The starting design was a nanobody of 113 residues set against a DUF4399 domain-containing protein from Nitrospinota. Every structure here is a model, and every reported gain, loss or tie is a computational estimate.

Target, possibly one domain of the full protein: MEPKVTITEPANKAKIFSPVKVCMEVGGITVEPAKKGVNPGKGHHHILFSSLPVDLSQPIGKAEIHMGGGSACQTFELDPSRHVIIALFADGKHIPIKPIVTDRVMITVK

Starting nanobody: EVQLVESGGGVVQPGGSLRLSCVASRIDVSLYVMAWYRQTPGNQRDWLATIWGGSYTDYADSVKGRFTVSRDNAKNTVYLQMNSLRPEDTALYYCRDLFDDYWGQGTLVTVSS

A model of the two together, with the target as the first chain:
Amino acid sequence: MEPKVTITEPANKAKIFSPVKVCMEVGGITVEPAKKGVNPGKGHHHILFSSLPVDLSQPIGKAEIHMGGGSACQTFELDPSRHVIIALFADGKHIPIKPIVTDRVMITVK
Amino acid sequence: EVQLVESGGGVVQPGGSLRLSCVASRIDVSLYVMAWYRQTPGNQRDWLATIWGGSYTDYADSVKGRFTVSRDNAKNTVYLQMNSLRPEDTALYYCRDLFDDYWGQGTLVTVSS
Repeated sequence: MEPKVTITEPANKAKIFSPVKVCMEVGGITVEPAKKGVNPGKGHHHILFSSLPVDLSQPIGKAEIHMGGGSACQTFELDPSRHVIIALFADGKHIPIKPIVTDRVMITVK
Repeated sequence: EVQLVESGGGVVQPGGSLRLSCVASRIDVSLYVMAWYRQTPGNQRDWLATIWGGSYTDYADSVKGRFTVSRDNAKNTVYLQMNSLRPEDTALYYCRDLFDDYWGQGTLVTVSS
């Protein structure tokens, strides 16, 4: 099965109040803590609120949200606004796996 | 809703070149993660190249240096320039929108003498 990440919460185009819980699920790959190193078919989630990183061959920068402990969900306080939420799956060195495993939703926080 | 239409496939001799096109509707390719795949009979689709909004490109090792993915925002079109073609490049080539997970119908490339 091809590696896949899906943002299961919030729903695309949701209109919701802060705080916003963001949850992801995977297929064809396994979530593990970053401290377990680089293992084929395994990695952890990152959440971004802008665009994908400039260079996908390098570790994701500190400004991006790193869920390096292997969690599938995280809650954010977000201003009332439109937000683009991007999921990106990366290995234990925080390098996005190849080919890219990503998903996107857009929400409005009331 | 999203439509992706590939074209530019054909028959070419080894060492030749082809440029494939993927015309998109209902999405703006400059804001999407777009990819090229290929498939031979009896096999899964193999990833070849990815382009994000025109800024990022990445390639499978098997095609790096020979294939180039690009786009033309005015035509809402993603391209795959294929150079130094080999018989093993013979396949059905697909364009894919990774965010909506939509595929075109494919365009056939045959590399033979």

Numbering runs sequentially along each chain, without an antibody scheme. The nanobody's CDR3 lay against the target's strands: F99 packed on T102, D103 and R104, while D101 formed a salt bridge with K4. Its R96 and framework Y37 both bonded to target E2, and Y32 in CDR1 to R104.

CDR2 faced the target's loops, with W52 on target L52 and Y56 on V54, D55 and L56. Binder D58 and Y59 met target K98, and framework W47 covered K98 and P99.

## Variant 1: D58W and Y59L

In CDR2, D58 formed a salt bridge with target K98, and the backbone of Y59 hydrogen-bonded to the same lysine. The predicted effect of D58W with Y59L was to weaken binding. No reliable pose emerged. Losing the charge pair is a plausible cause, though the edits were not separated.

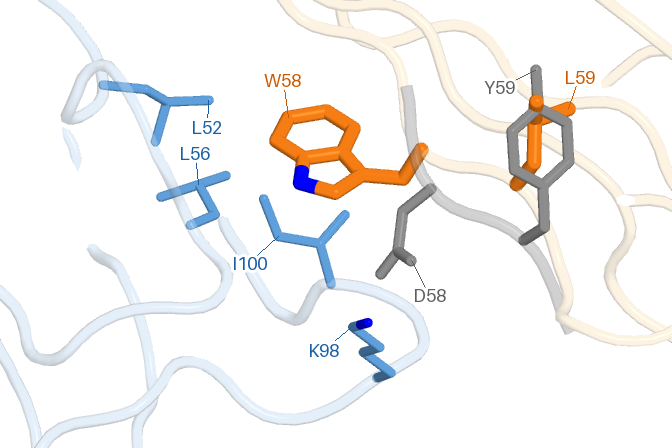
D58W and Y59L near target L52, L56, K98 and I100, with old side chains gray, new ones orange and target residues blue. Throughout, dashed lines are the polar contacts of just the one model drawn; a bond that most other predictions lack is treated as absent in the text.

## Variant 2: W52F

Binder W52 rested on target L52. Versus the running best, still the starting design, W52F was predicted to bind worse. The complex could not be modelled with confidence, leaving it unclear why the smaller ring suited this spot less.

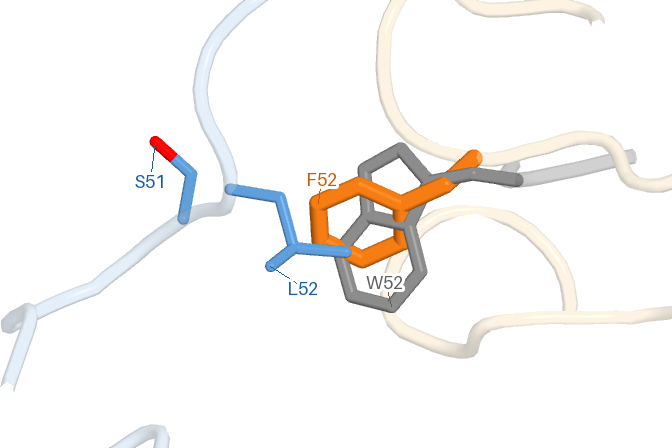
W52F beside target S51 and L52.

## Variant 3: D28T and Y59K

D28 in CDR1 had no lasting target contact, while Y59 reached target K98 through its backbone. Once D28T and Y59K were introduced, the nanobody became a tighter binder by prediction, and both were carried forward. Neither new residue touched the target steadily, and binder Y56 slipped off D55 and L56. The contacts explain neither the gain nor which edit supplied it.

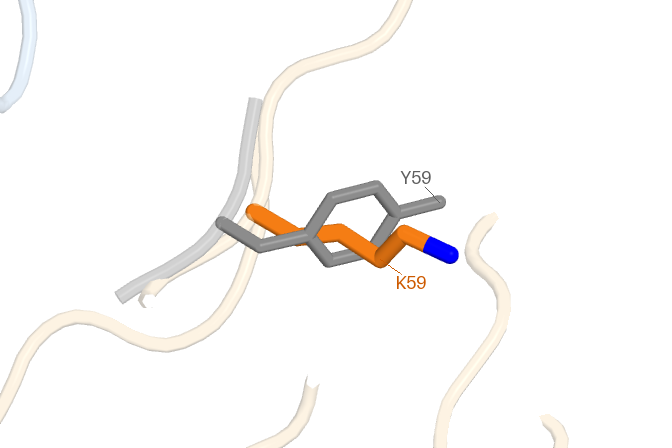
Y59K, with no target residue near enough to draw.

## Variant 4: D101M

D101 in CDR3 paired with target K4. What D101M did to predicted binding was strengthen it, and this became the running best. Methionine only grazed E2, P3 and K4, and the hydrogen bonds from binder Y32 to R104 and Y37 to E2 disappeared. The salt bridge was evidently dispensable here, perhaps because exposed charges give up favorable hydration to pair.

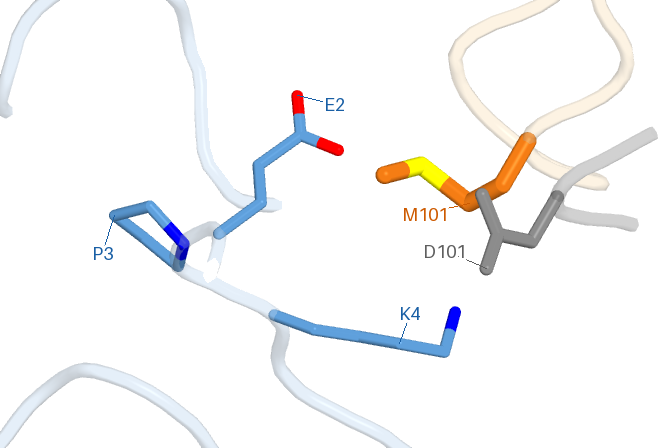
D101M beside target E2, P3 and K4.

## Variant 5: W52L

Binder W52 now lay on target L52 and L56 and hydrogen-bonded to the backbone of P53. Against the running best, W52L was expected to bind far worse. Leucine kept the packing but could not supply the hydrogen bond, and binder W47 left K98. Those losses may have outweighed the return of contacts from Y32, Y37 and Y56.

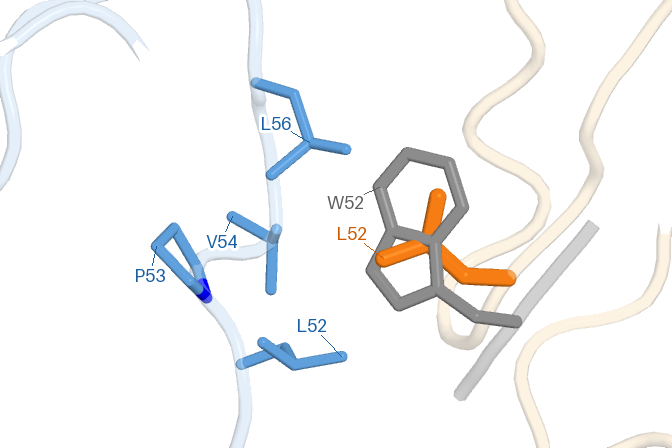
W52L among target L52, P53, V54 and L56.

## Variant 6: T57I

T57 in CDR2 made no consistent contact with the target. With T57I in place, the nanobody was modelled as a much weaker binder. Isoleucine made none either, so the interface offers no explanation. Threonine's hydroxyl may help support the loop itself.

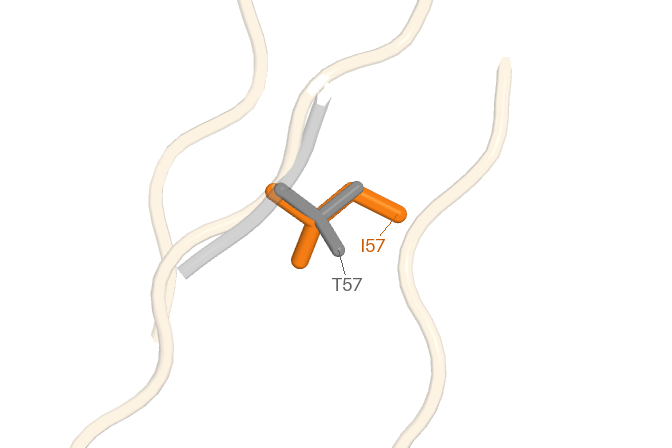
T57I, with no target residue within drawing range.

## Variant 7: Y56E

Binder Y56 packed against target V54. Y56E weakened predicted binding sharply. Glutamate still reached V54, but the pose shifted. A charged side chain is probably a poor substitute for a broad ring on this largely nonpolar loop, particularly with the target's acidic D55 nearby.

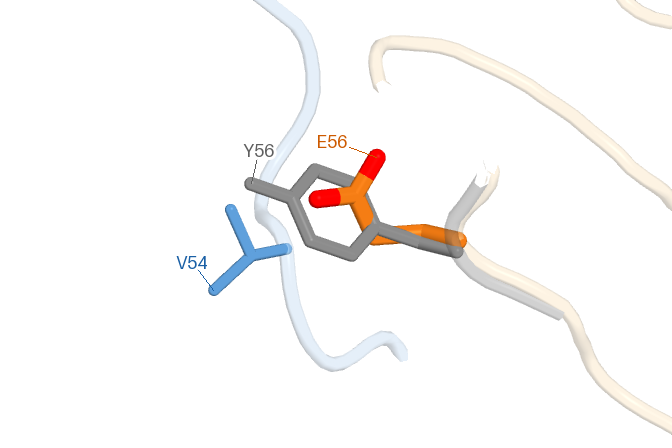
Y56E next to target V54.

## Variant 8: L31F and M101D

L31 in CDR1 hydrogen-bonded through its backbone to target R104, and M101 brushed E2, P3 and K4. Compared with the running best, L31F with M101D was predicted to bind worse. F31 kept the backbone bond, D101 regained K4, and binder Y37 regained E2. M101D undid the gain of variant 4, so the decline need not be blamed on phenylalanine.

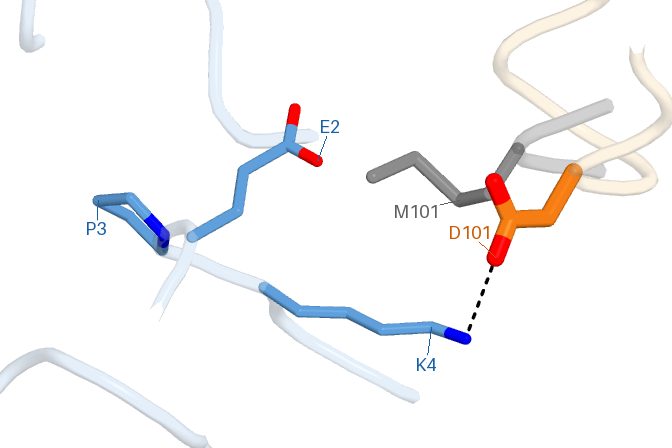
M101D near target E2, P3 and K4.

## Variant 9: L31H

This edit replaced L31 alone, whose backbone bonded to target R104. Once L31H was introduced, the nanobody became a weaker predicted binder. Histidine packed on target P53 and gave up the backbone bond, while binder Y32 bonded to R104 instead. Since histidine has the same backbone groups as leucine, the loss suggests that CDR1 sat differently.

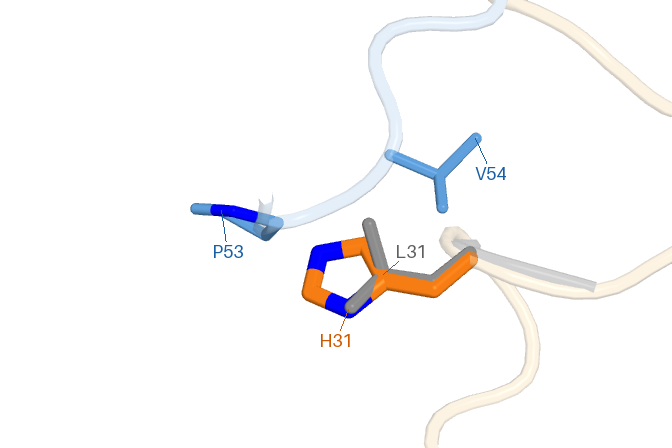
L31H near target P53 and V54, with the old binder laid onto the new pose.

## Variant 10: W52L and S55G

Binder W52 touched target L52 and L56 and bonded to the P53 backbone, while S55 had no stable contact. Together, W52L and S55G strengthened computed binding, and both were kept. The new leucine packed on target L56, binder Y56 recovered D55 and L56, and Y37 recovered E2.

W52L alone had fared far worse in the same background, so S55G made the difference, although glycine had no steady contact either. Glycine permits backbone angles that other residues resist, and it may have let CDR2 settle around the smaller leucine. S55G was never tried beside tryptophan.

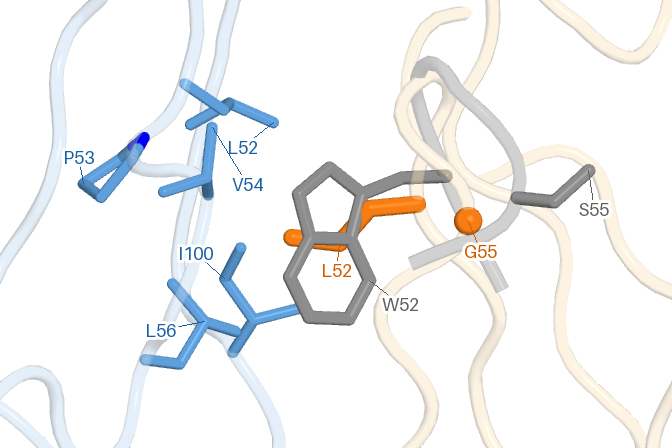
W52L and S55G near target L52, P53, V54, L56 and I100.

## Variant 11: L98V

L98 in CDR3 lightly touched target I100 and T102. Versus the running best, L98V was predicted to bind about equally well, and it was not adopted. Valine skimmed only T102, while binder M101 settled against K4. Such marginal contact probably left little to lose by shortening the side chain.

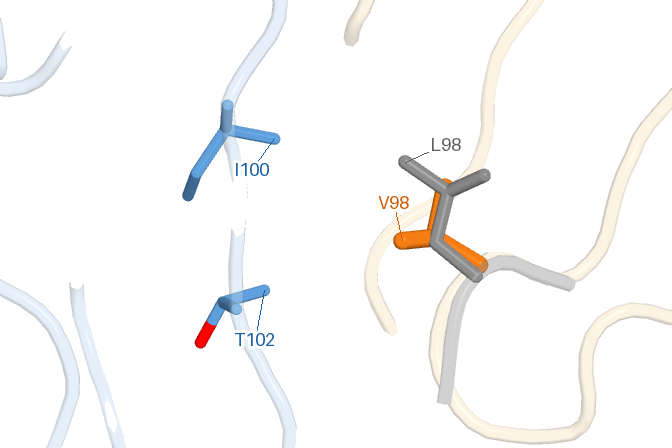
L98V beside target I100 and T102.

## Variant 12: M101D

In the running best, M101 no longer had a steady target contact. With M101D, the nanobody became a tighter binder in the model, and the edit was carried forward. Aspartate only grazed target K4, and binder Y56 lost a hydrogen bond to the S57 backbone, so the contacts do not account for the gain. Methionine had been favored before CDR2 changed, which suggests that this position's preference depends on the rest of the design.

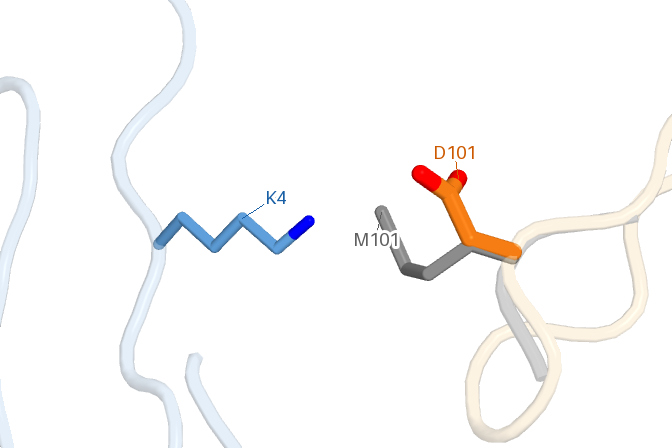
M101D next to target K4.

## Variant 13: D58G

Binder D58 both packed against target K98 and paired with its charge. What D58G did to predicted binding was weaken it greatly, and no dependable pose remained. This single edit points to the aspartate as an anchor, although glycine may also have loosened the backbone.

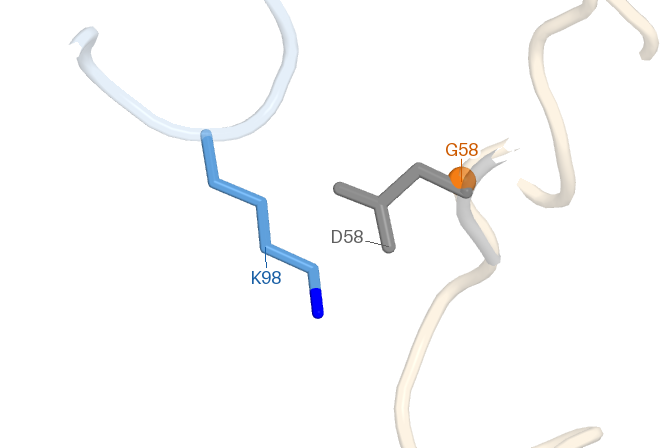
D58G near target K98, with the variant laid onto the earlier design's pose.

## Variant 14: L52I and D58F

Binder L52 lay against target L52 and L56, and D58 held K98. Relative to the running best, L52I with D58F was expected to bind far worse. Its placement was uncertain. Removing the aspartate could be explanation enough, as variant 13 suggests, so isoleucine cannot be judged separately.

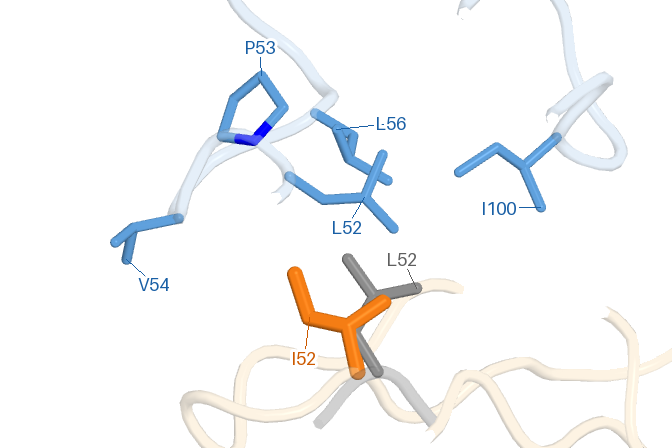
L52I among target L52, P53, V54, L56 and I100.

## Variant 15: G55V

G55 in CDR2 had no persistent target contact. Once G55V was introduced, the nanobody became a far weaker predicted binder, without a trustworthy pose. Valine branches close to the backbone and restricts its angles, so the result fits the idea that this loop needed glycine's freedom.

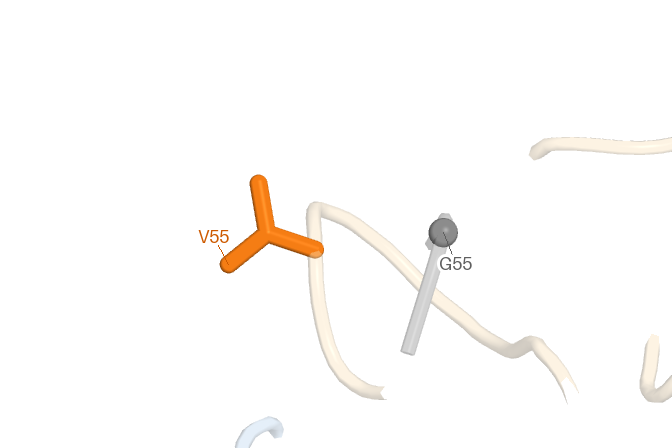
G55V, with no target residue close enough to show.

## Variant 16: V33I and L98F

V33 in CDR1 just reached target L52 and I100, and binder L98 just reached I100 and T102. The computed effect of V33I with L98F was to weaken binding severely. No convincing pose was found. Both edits added bulk near target I100, so crowding is possible, but either could be responsible.

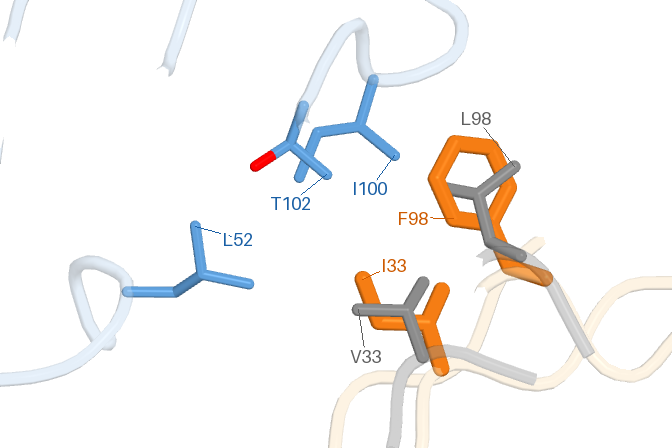
V33I and L98F near target L52, I100 and T102.

## Variant 17: R96Y

R96 in CDR3 formed a salt bridge with target E2. Versus the running best, R96Y was predicted to bind much worse. Tyrosine found no steady partner, though binder L98 now packed on T102. That extra packing apparently could not replace a long, positive side chain reaching the glutamate.

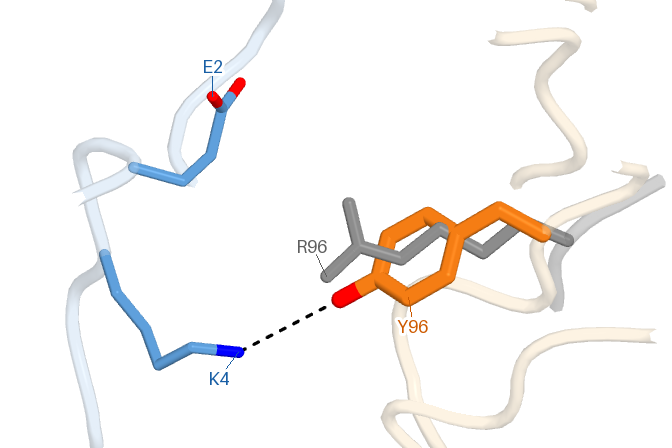
R96Y near target E2 and K4.

## Variant 18: L52R

Binder L52 sat against target L52 and L56. With L52R introduced, the nanobody was computed to be a far weaker binder and could not be placed reliably. Arginine would probably have brought an unpaired charge against these nonpolar side chains.

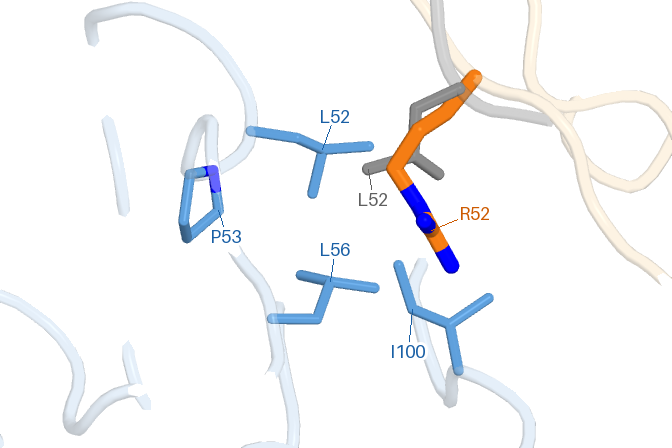
L52R near target L52, P53, L56 and I100, with the variant laid onto the earlier design's pose.

## Variant 19: Y56R

Binder Y56 spanned target V54, D55 and L56. Y56R greatly weakened predicted binding and left the pose unresolved. Although arginine could in principle pair with D55, both charges had now fared badly here, suggesting that the ring's packing mattered more.

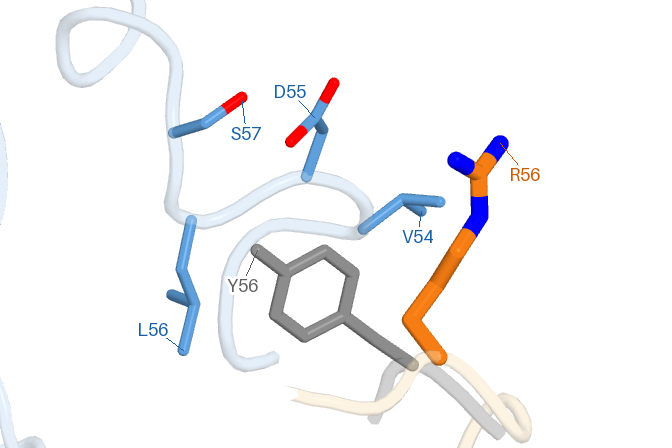
Y56R beside target V54, D55, L56 and S57.

## What this target wants

The best design overall was variant 12, which carried D28T, W52L, S55G and Y59K, with position 101 back at aspartate. It was predicted to bind far better than the start, with a confidently modelled interface.

Final nanobody: EVQLVESGGGVVQPGGSLRLSCVASRITVSLYVMAWYRQTPGNQRDWLATILGGGYTDKADSVKGRFTVSRDNAKNTVYLQMNSLRPEDTALYYCRDLFDDYWGQGTLVTVSS

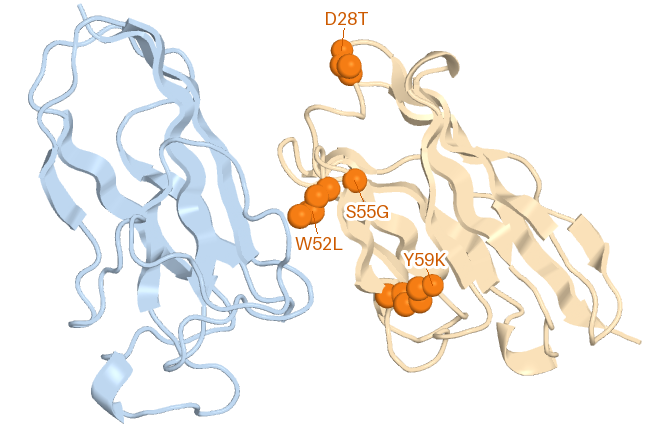
The final complex, with the target pale blue, the binder pale orange and side chains that differ from the start as orange spheres.

The predictions favor complementary charges at the binder's positions 58 and 96: aspartate for target K98 and arginine for E2. Pairing with K4 from position 101 appears optional. On the target loop from L52 to L56, they favor an aromatic ring at binder position 56 and leucine at 52, provided that glycine occupies 55.

Backbone hydrogen bonds from binder L31 to R104 and K59 to K98 completed the interface, along with W47 on K98 and P99, Y37 on E2, and F99 across T102 to R104. Those aromatic residues were never varied, so their importance is inferred from contacts alone.

The predictions argue against removing the charge at binder position 58 or 96, adding charge at 52 or 56, placing histidine at 31, or enlarging 33 and 98 together. They also favor keeping G55 and T57, which appear to matter without steadily touching the target.